The binder covered a patch of the Streptomyces SUKH-3 immunity protein where strands, loops and helices bring aromatic and other nonpolar side chains together with several acidic ones. All the structures and binding outcomes described here were computed, and none was measured.

Target sequence: MRFPSTRQEAEAWFRRYGWSPERDIGAEADVLVQKAREQAAEYGVSYVVSEFARDFIRSFGGLRILFDDSPENHFVAKPGFAYKGGAEGIEEFSGELGESLFPLGFDTYDGAVMLVDGRGRFFLMHHTGNYYLGDDALQAVTNFMTADMQDAEDFYV

Starting binder, a 71-residue minibinder: MEEIKKKIIELAVEMKDIDENDPEYKEKFKEIRKLAEEIGLLKFLMKFFFFGEGMPGKSIEELKEKLESLL

In silico complex, binder last:
């Protein structure tokens, strides 16, 4: 299977999995956001939900997009389904950035968590390090899919 | 170039013995990223390591083979 390598190819790919530029899942996004907040509350953490986070979840929420097939890896746009240590990692990363972070989704193979801050910057938290994905939602999902990202340390305060 | 590939392999071997929660684990991968960028292989190595060292069907020997085949 040939996977996308450009933004234009990635957009066509995402459309295969139910995405469109006009997609808005409405109230379902609120349900997804609330589940993330409930999970964080179990650890005494309160997520700040920016309009960037809401916009992303309205657009991509609930989608499962194939990112790779050797091995199989999907991006799942469901906020707040991080494993137990994930909430602590997000809080530490947030402290390093000086900005709140909200989880947007994860990959199914590594459990890397895609995040957005209060300034509309997208990041990835992975066991090998933290990375910057860009400041545009479509480009950020593309960069995650293609592993085209830079070290998040360039953004630390 | 051959020294850079060798160093990447050495770092990958060292990382297998380091707890991923140890700060040194991430520091070694950061060094791998810098070396890979110098030889134009950053995207390849990011994809290789994003699925974890020792992924099914992959090993240090597989990493060596792929590095030798990429020009």
């Amino acid at each position: 299977m040939r996977f996308p390598s450009t933004r234009q190819e990635a957009e066509a790919w995402f459309r295969r999995y139910g995405w469109s530029p006009e997609r808005d899942i409405g109230a379902e996004a609120d349900v997804l956001v609330q589940k993330a907040r409930e999970q964080a509350a179990e650890y005494g953490v309160s997520y700040v939900v920016s309009e960037f986070a809401r916009d992303f979840i309205r657009s991509f929420g609930g989608l499962r997009i194939l990112f790779d097939d050797s091995p199989e890896n999907h991006f799942v746009a469901k906020p707040g389904f991080a494993y137990k240590g994930g909430a602590e990692g997000i809080e530490e990363f947030s402290g390093e950035l000086g900005e709140s972070l909200f989880p947007l989704g994860f990959d199914t193979y590594d459990g890397a968590v895609m995040l957005v801050d209060g300034r509309g910057r997208f990041f990835l938290m992975h066991h090998t390090g933290n990375y910057y994905l860009g400041d545009d939602a479509l480009q950020a999902v593309t960069n995650f899919m293609t592993a085209d990202m830079q070290d998040a340390e360039d953004f630390y305060v | 170039m051959e020294e850079i590939k060798k160093k990447i392999i050495e770092l990958a071997v060292e990382m297998k013995d380091i707890d991923e929660n140890d700060p040194e684990y991430k520091e070694k991968f950061k060094e791998i990223r810098k070396l890979a960028e110098e030889i134009g292989l950053l995207k390849f190595l990011m994809k290789f390591f994003f699925f974890g060292e020792g992924m099914p069907g992959k090993s240090i020997e597989e990493l060596k083979e792929k590095l030798e085949s990429l020009l």

The binder's second helix lay against target T128, G129 and Y131 and formed salt bridges with D151 and E153. Its third helix rested on target L124, H126, Y131 and M149, and reached N73 and D110.

## Mutant 1: F49->D

Binder F49, in the third helix, only grazed target H126. Replacing it with aspartate was predicted to impair binding, and the starting design stayed. No reliable pose emerged. The ring may support the binder's own fold, a role that a short, charged side chain would fill poorly.

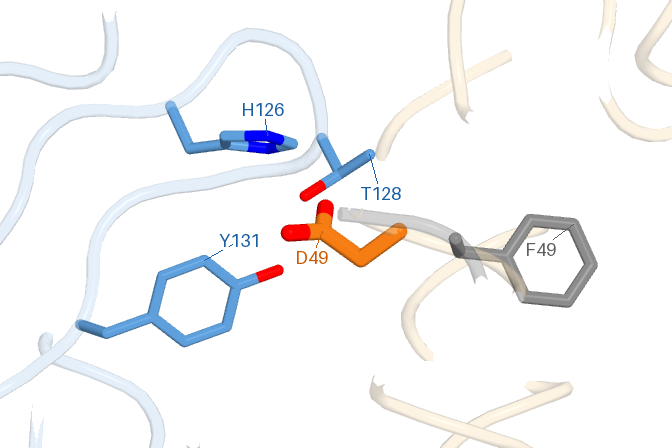
F49->D laid onto the earlier pose near target H126, T128 and Y131, with the old side chain gray, the new one orange and target residues blue. These views use one predicted model apiece and draw its polar contacts as dashes; a bond that most other predictions lack is treated as absent in the text.

## Mutant 2: Y25->N/F29->Q

Both of these aromatic residues in the binder's second helix leaned on target T128. The mutant scored below the starting design and could not be placed with confidence. Smaller polar amides probably cover the threonine less well than rings, though neither mutation was tested alone.

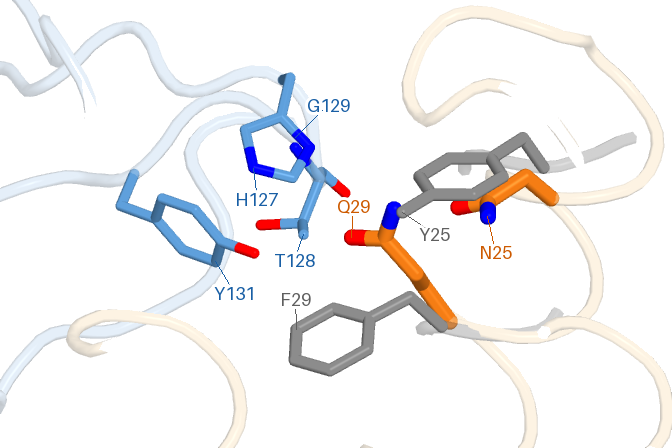
Y25->N/F29->Q laid onto the earlier pose beside target H127, T128 and G129.

## Mutant 3: E53->K

Binder E53, in the loop after the third helix, had no lasting contact with the target. Lysine was predicted to improve binding, making this the best design so far. K53 merely brushed target S70, so direct contact explains little. Reversing the charge may have suited a neighborhood that includes target D68.

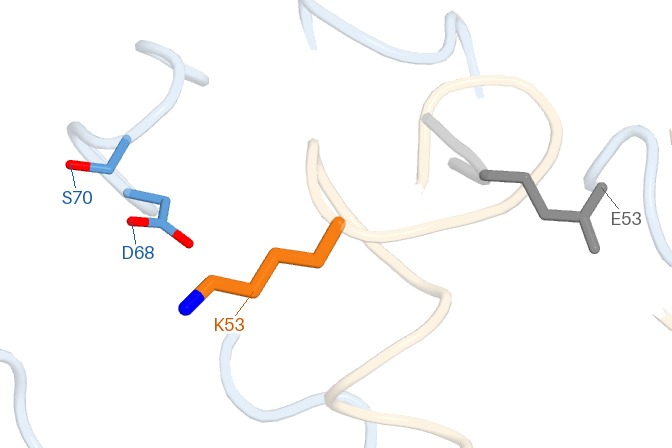
E53->K near target D68 and S70, with the old binder laid onto the new pose.

## Mutant 4: R33->F/G52->I

Binder R33, in the second helix, lay against and hydrogen-bonded to target Y131 and formed a salt bridge with D151. Binder loop residue G52 skimmed target P71, Y109 and D110. The pair scored far below the best design so far and gave no dependable pose. Phenylalanine cannot make the salt bridge, and isoleucine may crowd or stiffen the loop, so either could be responsible.

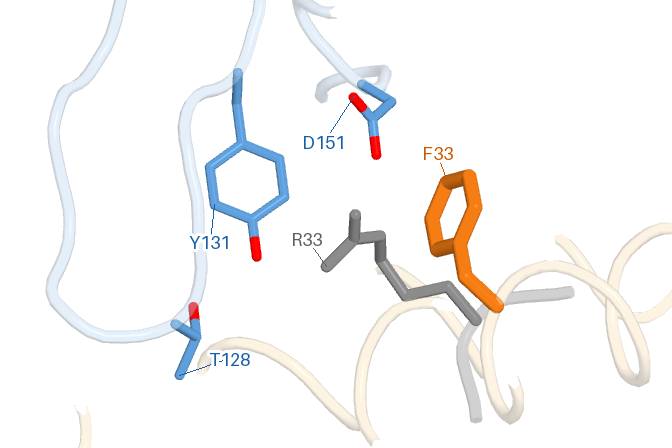
R33->F laid onto the earlier pose beside target T128, Y131 and D151.

## Mutant 5: M46->Q/F50->I

In the binder's third helix, M46 touched target Y131 and M149, while F50 touched those residues plus H126 and A147. This mutant scored above the best design so far, and both mutations were carried forward.

Q46 stayed against target M149 and hydrogen-bonded to the backbone of A147 and M149. I50 nestled against target H126, Y131 and M149, with a backbone hydrogen bond to H126. Elsewhere, binder E20 gained a hydrogen bond to target H127, while binder R33 lost its hydrogen bond to Y131 and binder K43 its salt bridge to D148. An amide can satisfy exposed backbone groups far better than methionine, and isoleucine keeps its site nonpolar. Both may have helped, but their effects could not be separated.

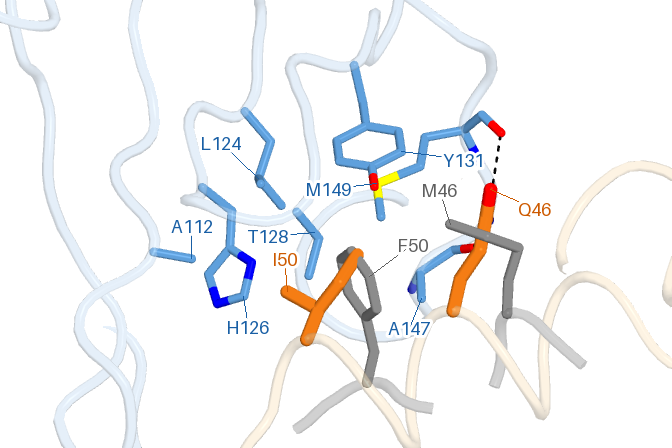
M46->Q/F50->I among target H126, Y131, A147 and M149.

## Mutant 6: K47->Y/P56->K

Binder K47, in the third helix, formed a salt bridge with target D68, whereas P56 in the following loop made no consistent contact. Together the mutations were predicted to improve binding, and both were kept.

Y47 lay against target R2, F67, T146 and A147, hydrogen-bonding to D68 and the backbone of F67. K56 rested on target Y109, hydrogen-bonded to its backbone and formed a salt bridge with D110. Binder F51 also gained contact with target A147, while binder Y25 left T128. Tyrosine plausibly buried more surface while still engaging D68, and lysine reached another acidic group. The credit belongs to the pair.

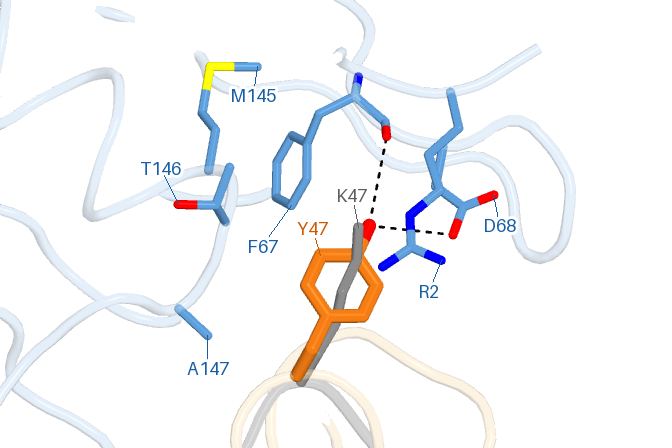
K47->Y among target R2, F67, D68, T146 and A147.

## Mutant 7: K28->Y/G57->H

Neither binder K28, in the second helix, nor loop residue G57 steadily touched the target. The double mutation was predicted to impair binding severely, leaving no trustworthy pose. The contacts do not explain this, although losing glycine may have restricted the loop.

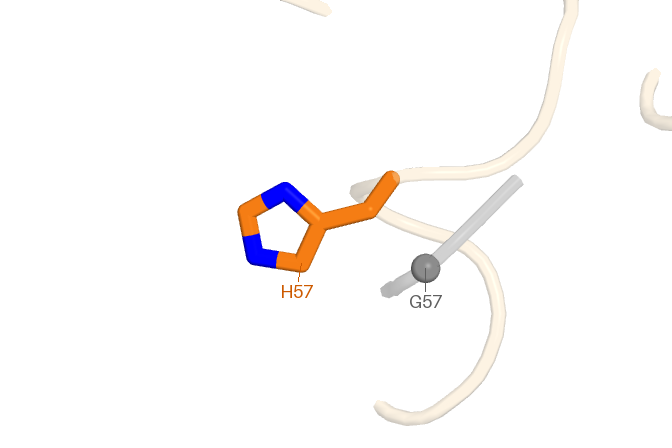
G57->H laid onto the earlier pose, with no target residue near enough to draw.

## Mutant 8: F51->M/G57->H

Binder F51, in the third helix, sat among target F67, D107, A112, F144 and A147, while G57 had no regular partner. The mutant scored below the best design so far.

M51 retained target F67, F144 and A147 and made a backbone hydrogen bond to N73, and H57 hydrogen-bonded to target D110. However, binder K43, Q46 and Y47 lost their packing against target T146, M149 and F67, respectively. The new hydrogen bonds apparently did not make up for a looser fit.

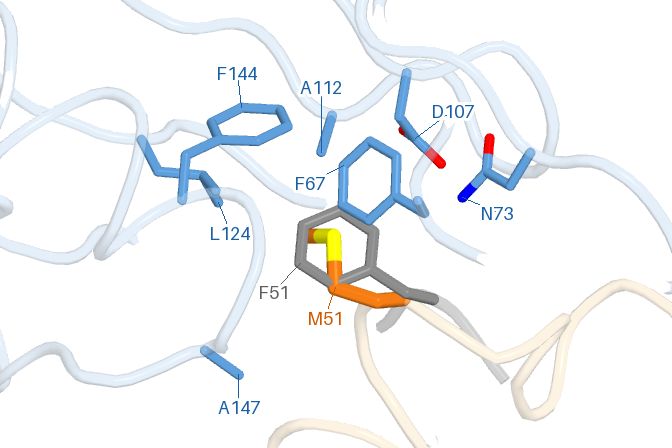
F51->M among target F67, N73, D107, A112, F144 and A147.

## Mutant 9: R33->V/Q46->M

Binder R33 touched target Y131 and paired with D151, while Q46 rested on target M149 and bonded to the backbone of A147 and M149. Changing both sent the score far below that of the best design so far, with no reliable placement. Neither new side chain can reproduce those polar bonds. Since methionine at 46 had allowed a pose in earlier designs, suspicion falls more on the loss of arginine, though this was not isolated.

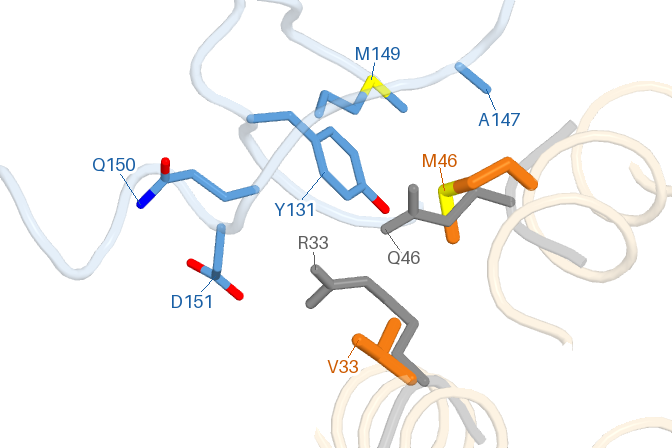
R33->V/Q46->M laid onto the earlier pose near target Y131, A147, M149 and D151.

## Mutant 10: F51->M

Here binder F51 was changed alone in its pocket of target F67, D107, A112, F144 and A147. Methionine was predicted to impair binding, so phenylalanine stayed. M51 no longer reached target D107 or A112, and binder K43, Q46 and Y47 lost the same packing as in mutant 8, although K43 regained its salt bridge to target D148. Those losses therefore did not require H57. A broad, rigid ring probably seats the helix better than a flexible chain.

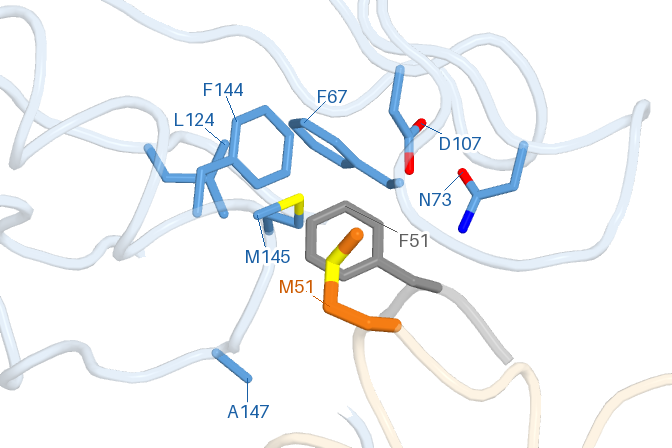
F51->M beside target F67, D107, F144 and A147.

## Mutant 11: E20->D

Binder loop residue E20 lay against target H127. Shortening it left predicted binding about the same, and the mutation was not kept. D20 still touched H127, suggesting that either acid was long enough.

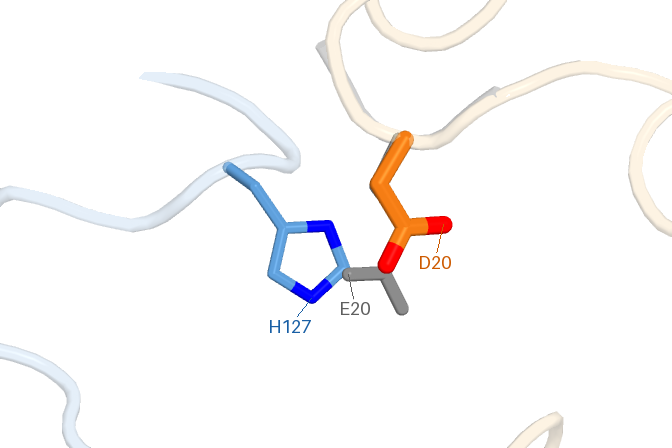
E20->D beside target H127.

## Mutant 12: K53->R

In the best design so far, binder K53 rested on target P71. Arginine scored far below lysine and yielded no convincing pose. Positive charge alone was evidently not enough here, perhaps because the wider guanidinium group fitted this loop poorly.

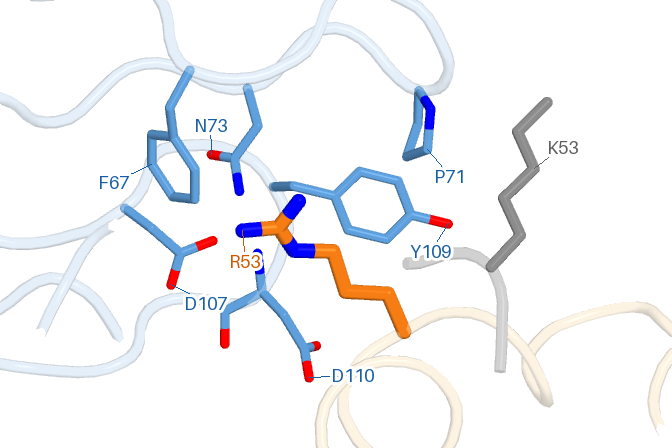
K53->R laid onto the earlier pose near target P71, N73, Y109 and D110.

## Mutant 13: F29->M/K43->D

Binder F29 covered target T128, and K43, in the third helix, touched target T146 and D148. These mutations were predicted to impair binding greatly, and the binder's position became uncertain. Aspartate may have been repelled by D148, while methionine may have been a poor substitute for the flat ring.

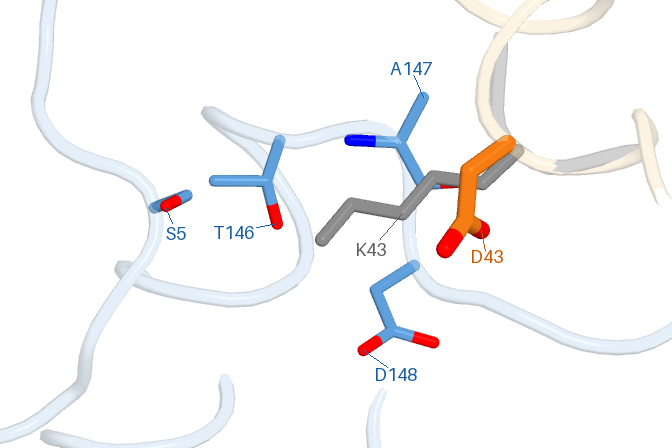
K43->D laid onto the earlier pose near target S5, T146 and D148.

## Mutant 14: F29->Y/K53->S

Binder F29 and K53 lay against target T128 and P71, respectively. The mutant scored far below the best design so far. Y29 still covered T128, but S53 scarcely reached P71. Binder I50 gained contact with target M149, yet R33 lost its salt bridge to target D151, and K43 and Y47 lost their packing against target T146 and F67. Serine's shorter reach and missing charge, or tyrosine's extra hydroxyl, may have shifted the whole interface.

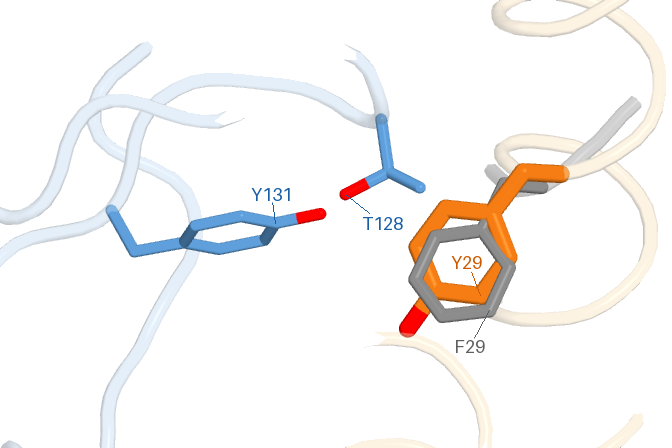
F29->Y beside target T128 and Y131.

## Mutant 15: F29->H/K30->E

Binder F29 touched target T128, and its neighbor K30 formed a salt bridge with target E153. The pair was predicted to impair binding sharply, and no dependable pose was found. Glutamate would face a like charge, a likely penalty, and the more polar histidine ring may have added to it.

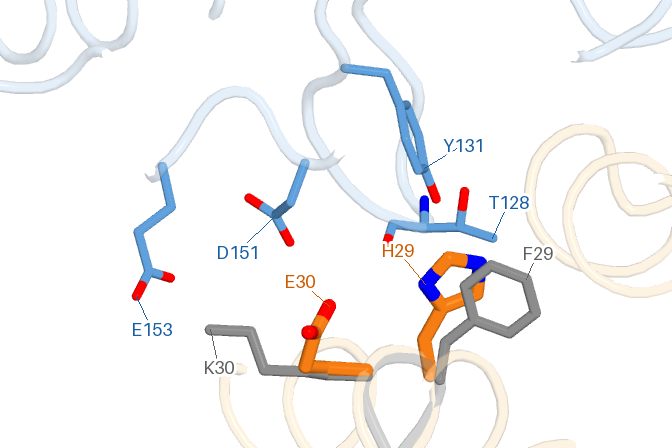
F29->H/K30->E laid onto the earlier pose near target T128, Y131, D151 and E153.

## Mutant 16: K28->Y

Binder K28 had no persistent contact with the target. Tyrosine scored about level with the best design so far and was not adopted. Y28 found no steady partner either, although binder Y25 returned to target T128. This mutation alone thus did not account for mutant 7, which points to G57->H or the combination.

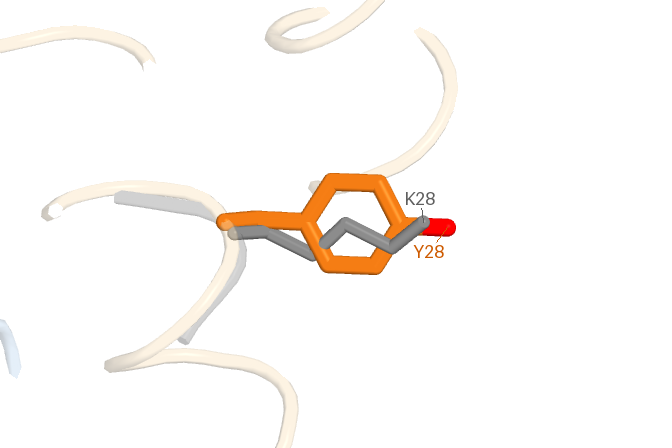
K28->Y, with no target residue close enough to draw.

## The final design and what the target wants

The best design overall was mutant 6, carrying M46->Q/K47->Y/F50->I/E53->K/P56->K. It scored far above the starting design, and its interface was predicted with confidence.

Final sequence: MEEIKKKIIELAVEMKDIDENDPEYKEKFKEIRKLAEEIGLLKFLQYFFIFGKGMKGKSIEELKEKLESLL

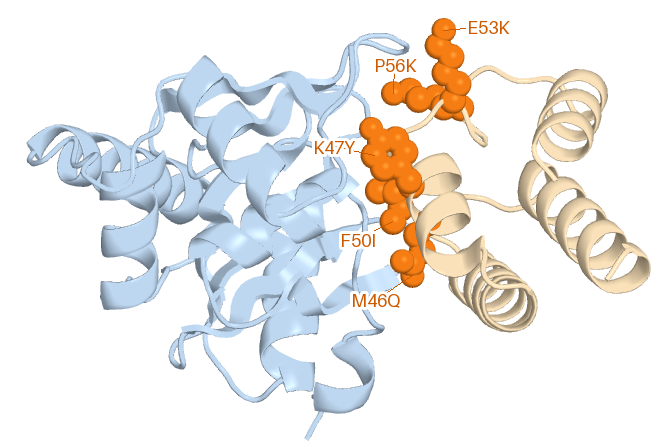
The whole final complex, with the target pale blue, the binder pale orange and side chains that differ from the start as orange spheres.

The predictions favored a third helix that combined close packing with hydrogen bonds: phenylalanine at binder position 51 against target F67 and F144, tyrosine at 47 reaching F67 and D68, isoleucine at 50 against H126 and Y131, and glutamine at 46 for the backbone of A147 and M149. Of these, only position 51 was tested alone. In the binder's loop, they favored lysine at 53 beside target P71 and, as part of a pair, lysine at 56 facing D110. In the second helix, they favored keeping F29 over target T128, with K30 and R33 opposite E153 and D151.

The predictions argued against methionine at binder position 51, arginine at 53 and aspartate at 49. With less certainty, because the mutations came in pairs, they also argued against acids at 30 or 43 and against replacing F29, R33 or the loop glycines G52 and G57.